# Shaping a minibinder against a Hymenobacter STAS/SEC14 protein

The starting design is a helical minibinder of 88 residues, and modelling cannot settle on where it sits against its target, a STAS/SEC14 domain-containing protein from an unclassified Hymenobacter. The target sequence shown may be just one domain of that protein.

Target: MIFTRKSLYLQYHEPLKLLRWQWQGPLSQARFEEAFQELLFITLHYDVQRWMADTRGLPPLGPQEQAWLSEEWLPEFGLNTAVHHLALILPDSLHNQLILETALHEAHQYDCGLIQFFNCAPAALDWLTRSPDEAELLERQWQLSVGARKQVA

Starting design: MKRKVRRELYRAFRDVVREYEKENPDGPDVLDFLGVFAYPDFLRFIRDPDAVKEQARETVSDAFGGEEFEFLLDAVFDALKEVFRRNQ

Predicted structure:
Amino acid sequence: MIFTRKSLYLQYHEPLKLLRWQWQGPLSQARFEEAFQELLFITLHYDVQRWMADTRGLPPLGPQEQAWLSEEWLPEFGLNTAVHHLALILPDSLHNQLILETALHEAHQYDCGLIQFFNCAPAALDWLTRSPDEAELLERQWQLSVGARKQVA
Amino acid sequence: MKRKVRRELYRAFRDVVREYEKENPDGPDVLDFLGVFAYPDFLRFIRDPDAVKEQARETVSDAFGGEEFEFLLDAVFDALKEVFRRNQ
């Protein structure tokens, strides 16, 4: 299932309880907090177990977003969700990469299970899925839906 | 009280919304309803549940038409109040 929120493209694959997301649009502290609160509730609603964060489209994070992510959001995510595999596709900028790596290093203390970094979506999907065919299907569905939306915008 | 109660509030919210979705497969998209609730509103609920419910009702009514989510909103807030009662 592919769907869109204000700041997010999302894919949910029920057989694996896998949630993939990618940022869309401008960044502000309010939009960042709103999007991450939605991610938390969606993760709880579907009992998500496998998380794929595609941060390649994420605008530069400021100190307020970094502090809120580490101090407010991450503890609630780690303590309240059943996520046991977290794949992060590294962001385009070194700035955001350092921020996200720092936050995920802190996430180890919340027992989020296995956390891995990747350079591309196919590699992350190979790690998160049970077969190459399942990984290819999910990436194809994403590209046919989200890829088409980005070309029109 | 803070973390334990918040965890129970998140679970109560999730369970009500999932049950509503199962009972109403042709109903409104519950993902739009999830976007109404922010983390700070749950913390404020402990202090003033009536104010939080009224704020949520106004937001839902403005965005989606109030009738579509009024039953869900009432069910959610009833479940949240029960969690609060149990954790005095």

Every structure here is computed rather than measured, and every verdict on binding is a prediction drawn from a modelled interface. Each mutant is built on the best design so far, called the parent, and compared with it. Mutations are always in the binder.

## 1. R6K and G35Q

Is the pair R6K and G35Q likely to enhance affinity, reduce it or leave it alone? It is predicted to reduce it.

The binder's Arg6, in helix 1, becomes another positively charged residue, while Gly35, in helix 2, gains a polar side chain. Neither parent nor mutant finds a reliable placement on the target, so contacts cannot explain the decline or assign it to either mutation. The starting design remains the parent.

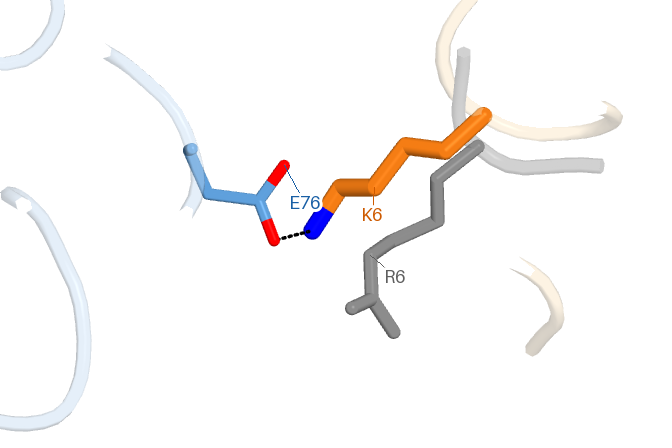
R6K near the target's Glu76, with the old side chain in gray, the new one in orange and target residues in blue. These views use one predicted model apiece and draw its polar contacts as dashes; the discussion ignores those that don't recur across predictions.

## 2. V17Q

What is the expected affinity change for V17Q? A decrease.

This replaces a small, branched hydrophobic residue in helix 1 with a longer, polar one. The binder's position is still uncertain before and after, leaving no dependable contacts to interpret. Val17 stays.

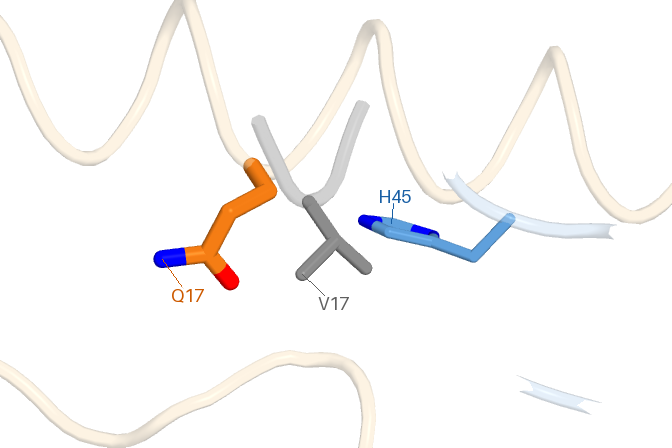
V17Q and the target's His45, with the old binder laid onto the new pose.

## 3. F84L

Should we expect F84L to boost binding? Yes, a boost is predicted.

With leucine in place of this aromatic ring in helix 5, the binder takes up a definite position on the target. Yet Leu84 makes no lasting contact there. The benefit is presumably indirect, perhaps through how the binder's own helices fit together. This mutant becomes the parent.

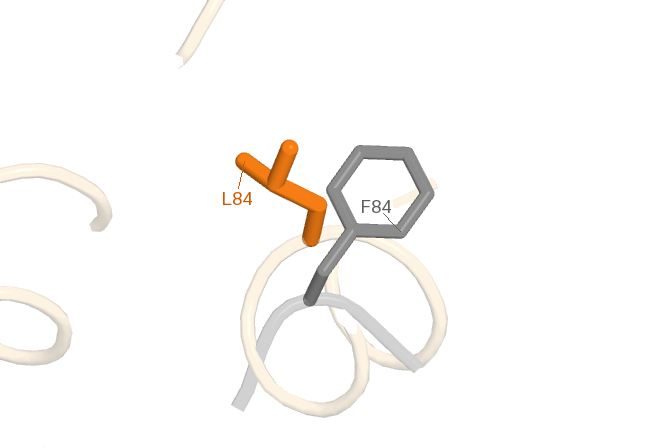
F84L, with no target residue near enough to draw.

## 4. R7K and E54R

How do R7K and E54R together affect affinity? The prediction is that they enhance it.

In helix 1, Lys7 only grazes the target's Leu79 and Asn80, just as Arg7 does. Position 54, in helix 4, reverses its charge but stays clear of the target. Elsewhere, the binder's Tyr39 stops resting against the target's Glu76. None of this explains the gain or singles out one mutation. Both are carried forward.

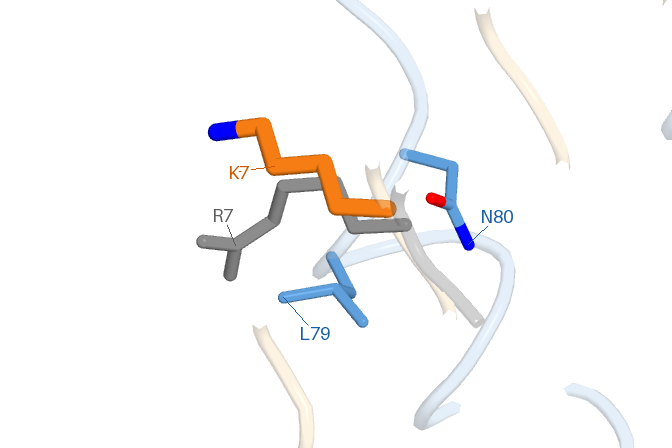
R7K beside the target's Leu79 and Asn80.

## 5. G35K and Y39W

What change in affinity is expected from G35K with Y39W? A large decrease.

In the parent, Gly35 brushes the target's Arg5 and Glu38, and Tyr39, in helix 3, brushes the target's Glu34. With both positions enlarged, the binder no longer has a well-defined place to sit. Lysine may crowd a close approach or repel Arg5, or tryptophan may be too bulky; this mutant cannot separate the possibilities. Both mutations are dropped.

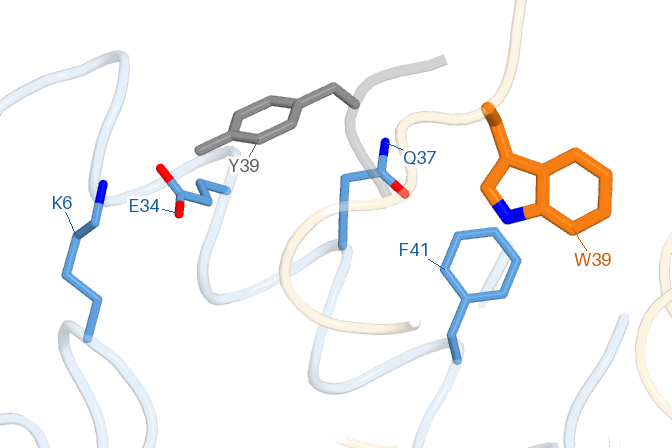
Y39W with the target's Lys6, Glu34, Gln37 and Phe41, the mutant laid onto the parent's pose.

## 6. Y39I

Is Y39I likely to strengthen binding? Yes, a large boost is predicted.

Where tyrosine only skims the target's Glu34, Ile39 nestles against the target's Gln37, Leu40, Trp73 and Glu76, and makes a backbone hydrogen bond with Gln37. The binder's Tyr10 also gains a hydrogen bond to Glu76, while its Arg6 gives up close packing against that residue.

Leu40 and Trp73 offer a nonpolar surface between two target helices. A compact, branched side chain seems to fit there in a way that tyrosine's ring does not, letting the wider interface settle. This mutant is the new parent.

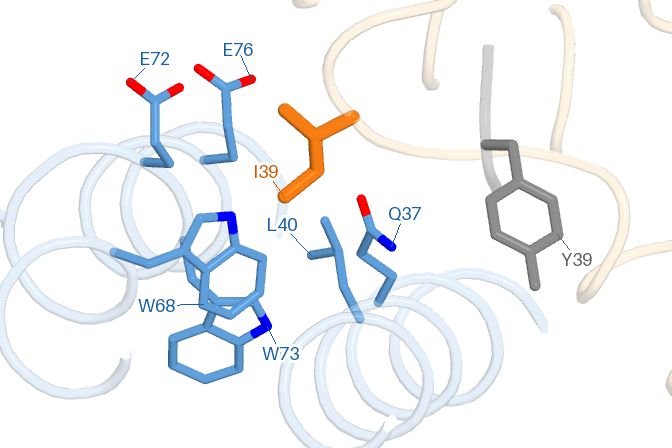
Y39I among the target's Gln37, Leu40, Trp68, Glu72, Trp73 and Glu76, with the old binder laid onto the new pose.

## 7. I39F

Does I39F count as enhancing, reducing or neutral? It strongly reduces the predicted affinity.

Phe39 lies against the target's Phe41, abandoning isoleucine's contacts with Gln37, Leu40, Trp73 and Glu76, backbone hydrogen bond included. The binder's Leu34 also comes away from the target's Ile42, and the binder's Phe42 from the target's Phe41.

Phenylalanine is hydrophobic and lacks tyrosine's hydroxyl, so the likely trouble with both is the size and shape of the ring. Ile39 stays.

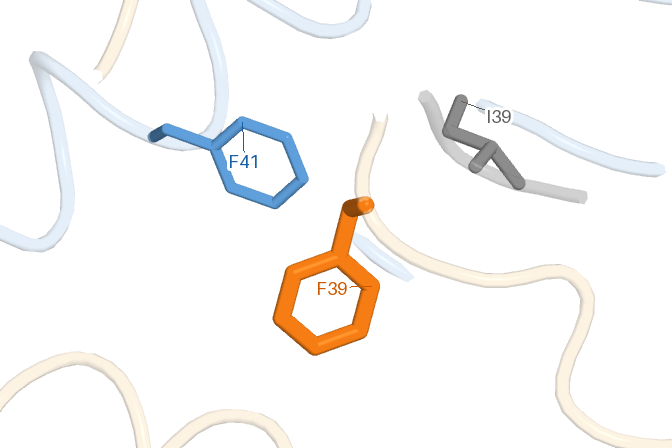
I39F and the target's Phe41, with the old binder laid onto the new pose.

## 8. D32Y

What should D32Y do to affinity? A large decrease is expected.

The binder's Asp32, in helix 2, forms a salt bridge with Arg5 on a strand of the target. Tyrosine removes the negative charge and adds a large ring, and the binder's placement becomes uncertain again. The salt bridge probably helps anchor this side of the interface, although the extra bulk could also be to blame. The parent keeps Asp32.

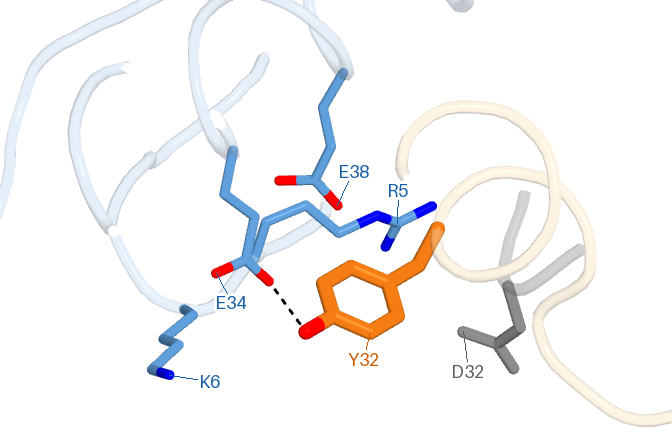
D32Y near the target's Arg5, Lys6, Glu34 and Glu38.

## 9. F37L

Should we expect tighter binding from F37L? No, a steep decline is predicted.

From the loop before helix 3, the binder's Phe37 presses against the target's Phe41. Leucine hardly reaches it. The binder's Leu34 also loses its hold on the target's Phe41 and Ile42, and Ile39 loses its backbone hydrogen bond with Gln37.

The broad aromatic side chain appears both to cover Phe41 and to hold its neighbours in position. Phe37 is retained.

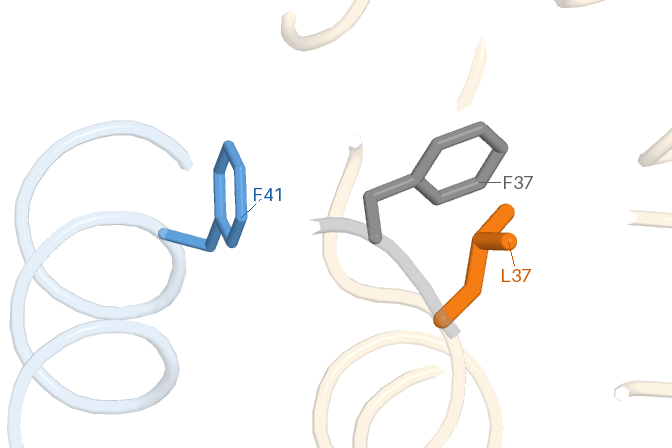
F37L beside the target's Phe41.

## 10. R6K

Where does R6K fall on its own: enhancing, reducing or neutral? It is predicted to be about neutral.

The binder's Arg6 makes a salt bridge with the target's Glu76. Lys6 preserves it and also lies closely against that glutamate, so either positive side chain seems to serve. This does not prove G35Q responsible for the first mutant's result, since the parent has changed. With no clear gain, Arg6 stays.

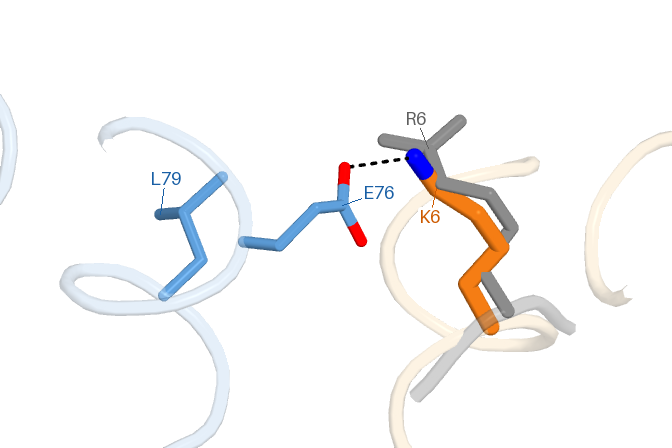
R6K with the target's Glu76 and Leu79.

## 11. R18K and A63R

What affinity change is expected for R18K with A63R? None to speak of.

The binder's Arg18, in helix 1, leans on the target's His45 and hydrogen-bonds to its backbone. Lys18 still leans there but exchanges the hydrogen bond for a salt bridge with the target's Asp47, plausibly an even trade. Position 63, in helix 4, has no persistent contact with the target as alanine or arginine. Neither mutation is kept.

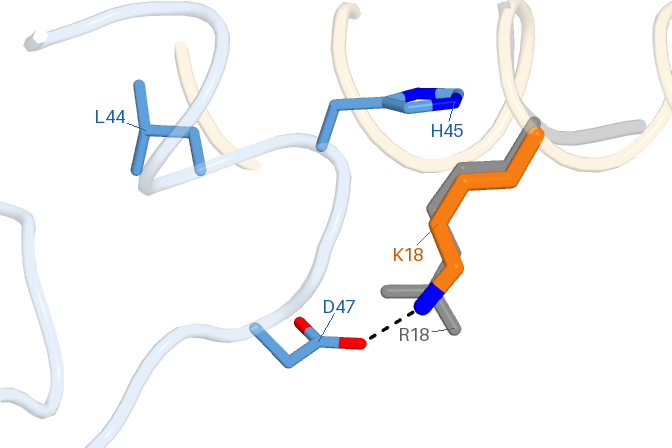
R18K near the target's Leu44, His45 and Asp47.

## 12. A38S and L43K

Are A38S and L43K likely to boost binding? Yes, the modelling points to a boost.

Loop residue 38 makes only glancing contact with the target's Gln37 and Phe41, whether alanine or serine. In helix 3, Leu43 does not engage the target, whereas Lys43 forms a salt bridge with its Glu72.

That charge pair, close to where Ile39 sits, is a plausible source of the gain, but neither mutation is tested alone. Both pass into the new parent.

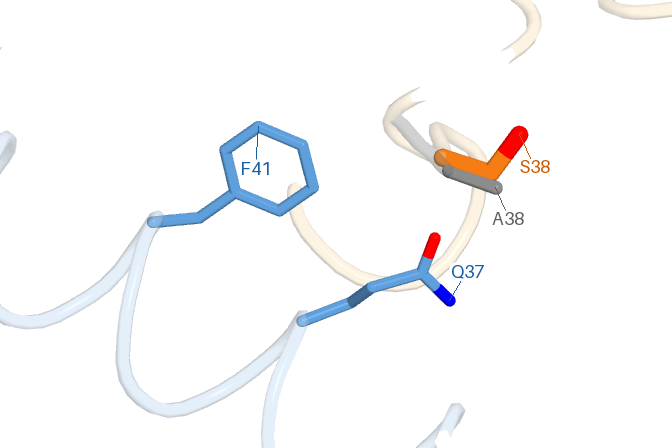
A38S beside the target's Gln37 and Phe41.

## 13. D29N and L31I

Do D29N and L31I enhance affinity, reduce it or do neither? Neither, to judge by the prediction.

The binder's Asp29, in a loop, has only a faint contact with the target's Arg5, which asparagine loses. In helix 2, Leu31 rests on the target's Phe3 and Tyr46; Ile31 keeps Tyr46 and swaps Phe3 for Arg5 and Ile42. This patch seems to accept either branched hydrophobic residue, and the charge at 29 looks dispensable. The parent is unchanged.

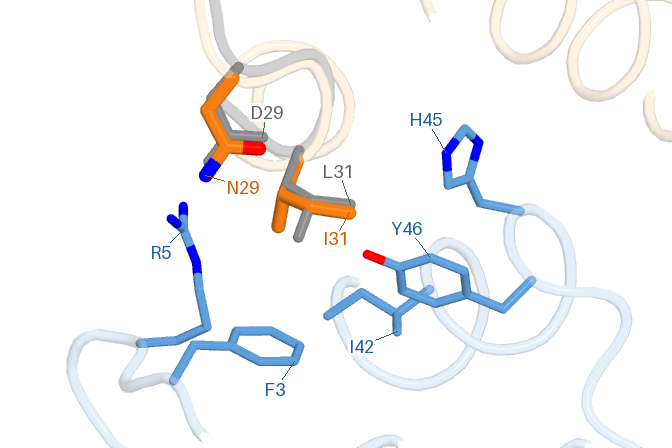
L31I and D29N with the target's Phe3, Arg5, Ile42, His45 and Tyr46.

## 14. R14H and I39L

Which way is affinity expected to move with R14H and I39L? Down.

In helix 1, Arg14 lies against the target's Leu44, and His14 adds Phe41 and His45. Leu39 keeps most of isoleucine's contacts, including the backbone hydrogen bond, but trades the target's Trp73 for Phe41.

Elsewhere, the binder's Lys7 and Arg18 gain hydrogen bonds to the target's backbone at Leu79 and Leu44 respectively, and its Val17 meets His45. However, the binder's Tyr10 and Phe37 both lose their packing against Phe41. The lost aromatic contacts may outweigh the additions, though the blame cannot be divided between the mutations. Both are discarded.

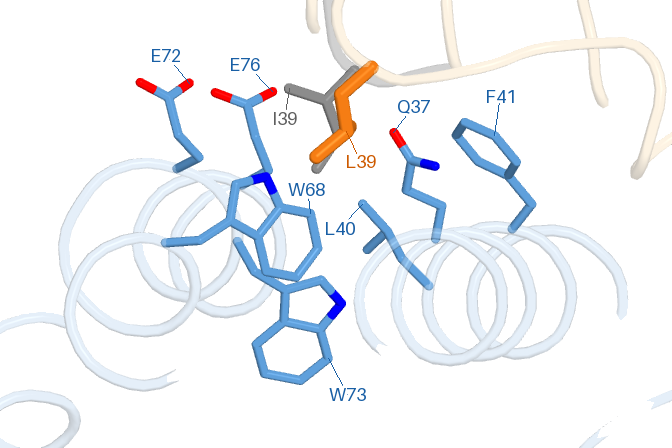
I39L among the target's Gln37, Leu40, Phe41, Trp68, Glu72, Trp73 and Glu76.

## 15. V16A

Should we expect V16A to improve binding? No, essentially no change is predicted.

Although it belongs to helix 1, position 16 makes no consistent contact with the target as valine or alanine, which probably explains why trimming it matters so little. Val16 stays.

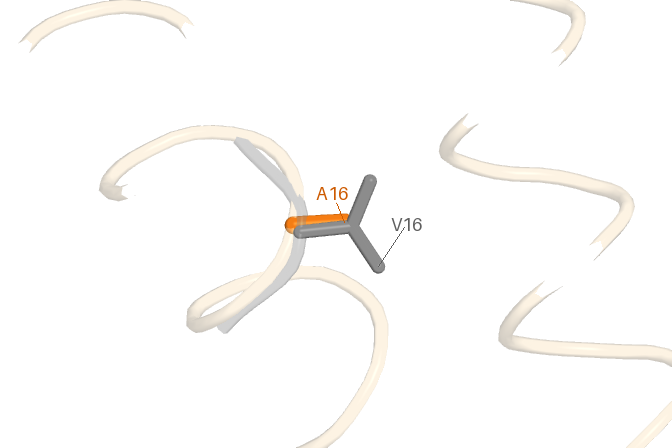
V16A, with no target residue within drawing range.

## What this target wants

The best design is mutant 12, which carries R7K, A38S, Y39I, L43K, E54R and F84L. It has a confidently modelled interface and is predicted to bind far better than the start.

Final design: MKRKVRKELYRAFRDVVREYEKENPDGPDVLDFLGVFSIPDFKRFIRDPDAVKRQARETVSDAFGGEEFEFLLDAVFDALKEVLRRNQ

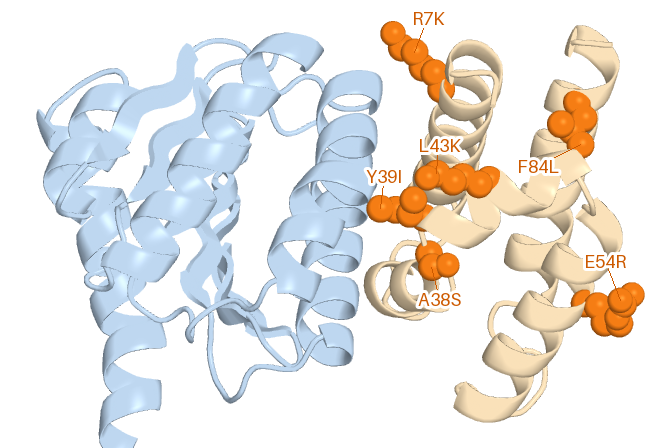
The whole final complex, with the target in pale blue, the binder in pale orange and side chains that differ from the start as orange spheres.

The predictions favor a hydrophobic centre with carefully matched shapes. Binder position 39 does best with isoleucine, set against the target's Leu40 and Trp73, while position 37 wants an aromatic ring on the target's Phe41. The binder's Tyr10, Leu34 and Phe42 also gather around Phe41, and a branched hydrophobic residue at 31 covers the target's Tyr46.

Around that centre, the modelling favors complementary charges: aspartate at binder position 32 for the target's Arg5, arginine or lysine at 6 for Glu76, and probably lysine at 43 for Glu72. Helix 1 completes the interface, with Arg3 and Lys7 on the target's Leu79, Tyr10 hydrogen-bonded to Glu76, Arg14 on Leu44, and Arg18 and Glu21 at His45.

The predictions argue against aromatic rings at binder position 39, shrinking Phe37 to leucine, and replacing Asp32 with a bulky neutral residue. Changing Gly35 also calls for caution, although it is never tested alone. Extra contacts are no guarantee of a gain, especially when they come at the cost of packing around the target's Phe41 and Trp73.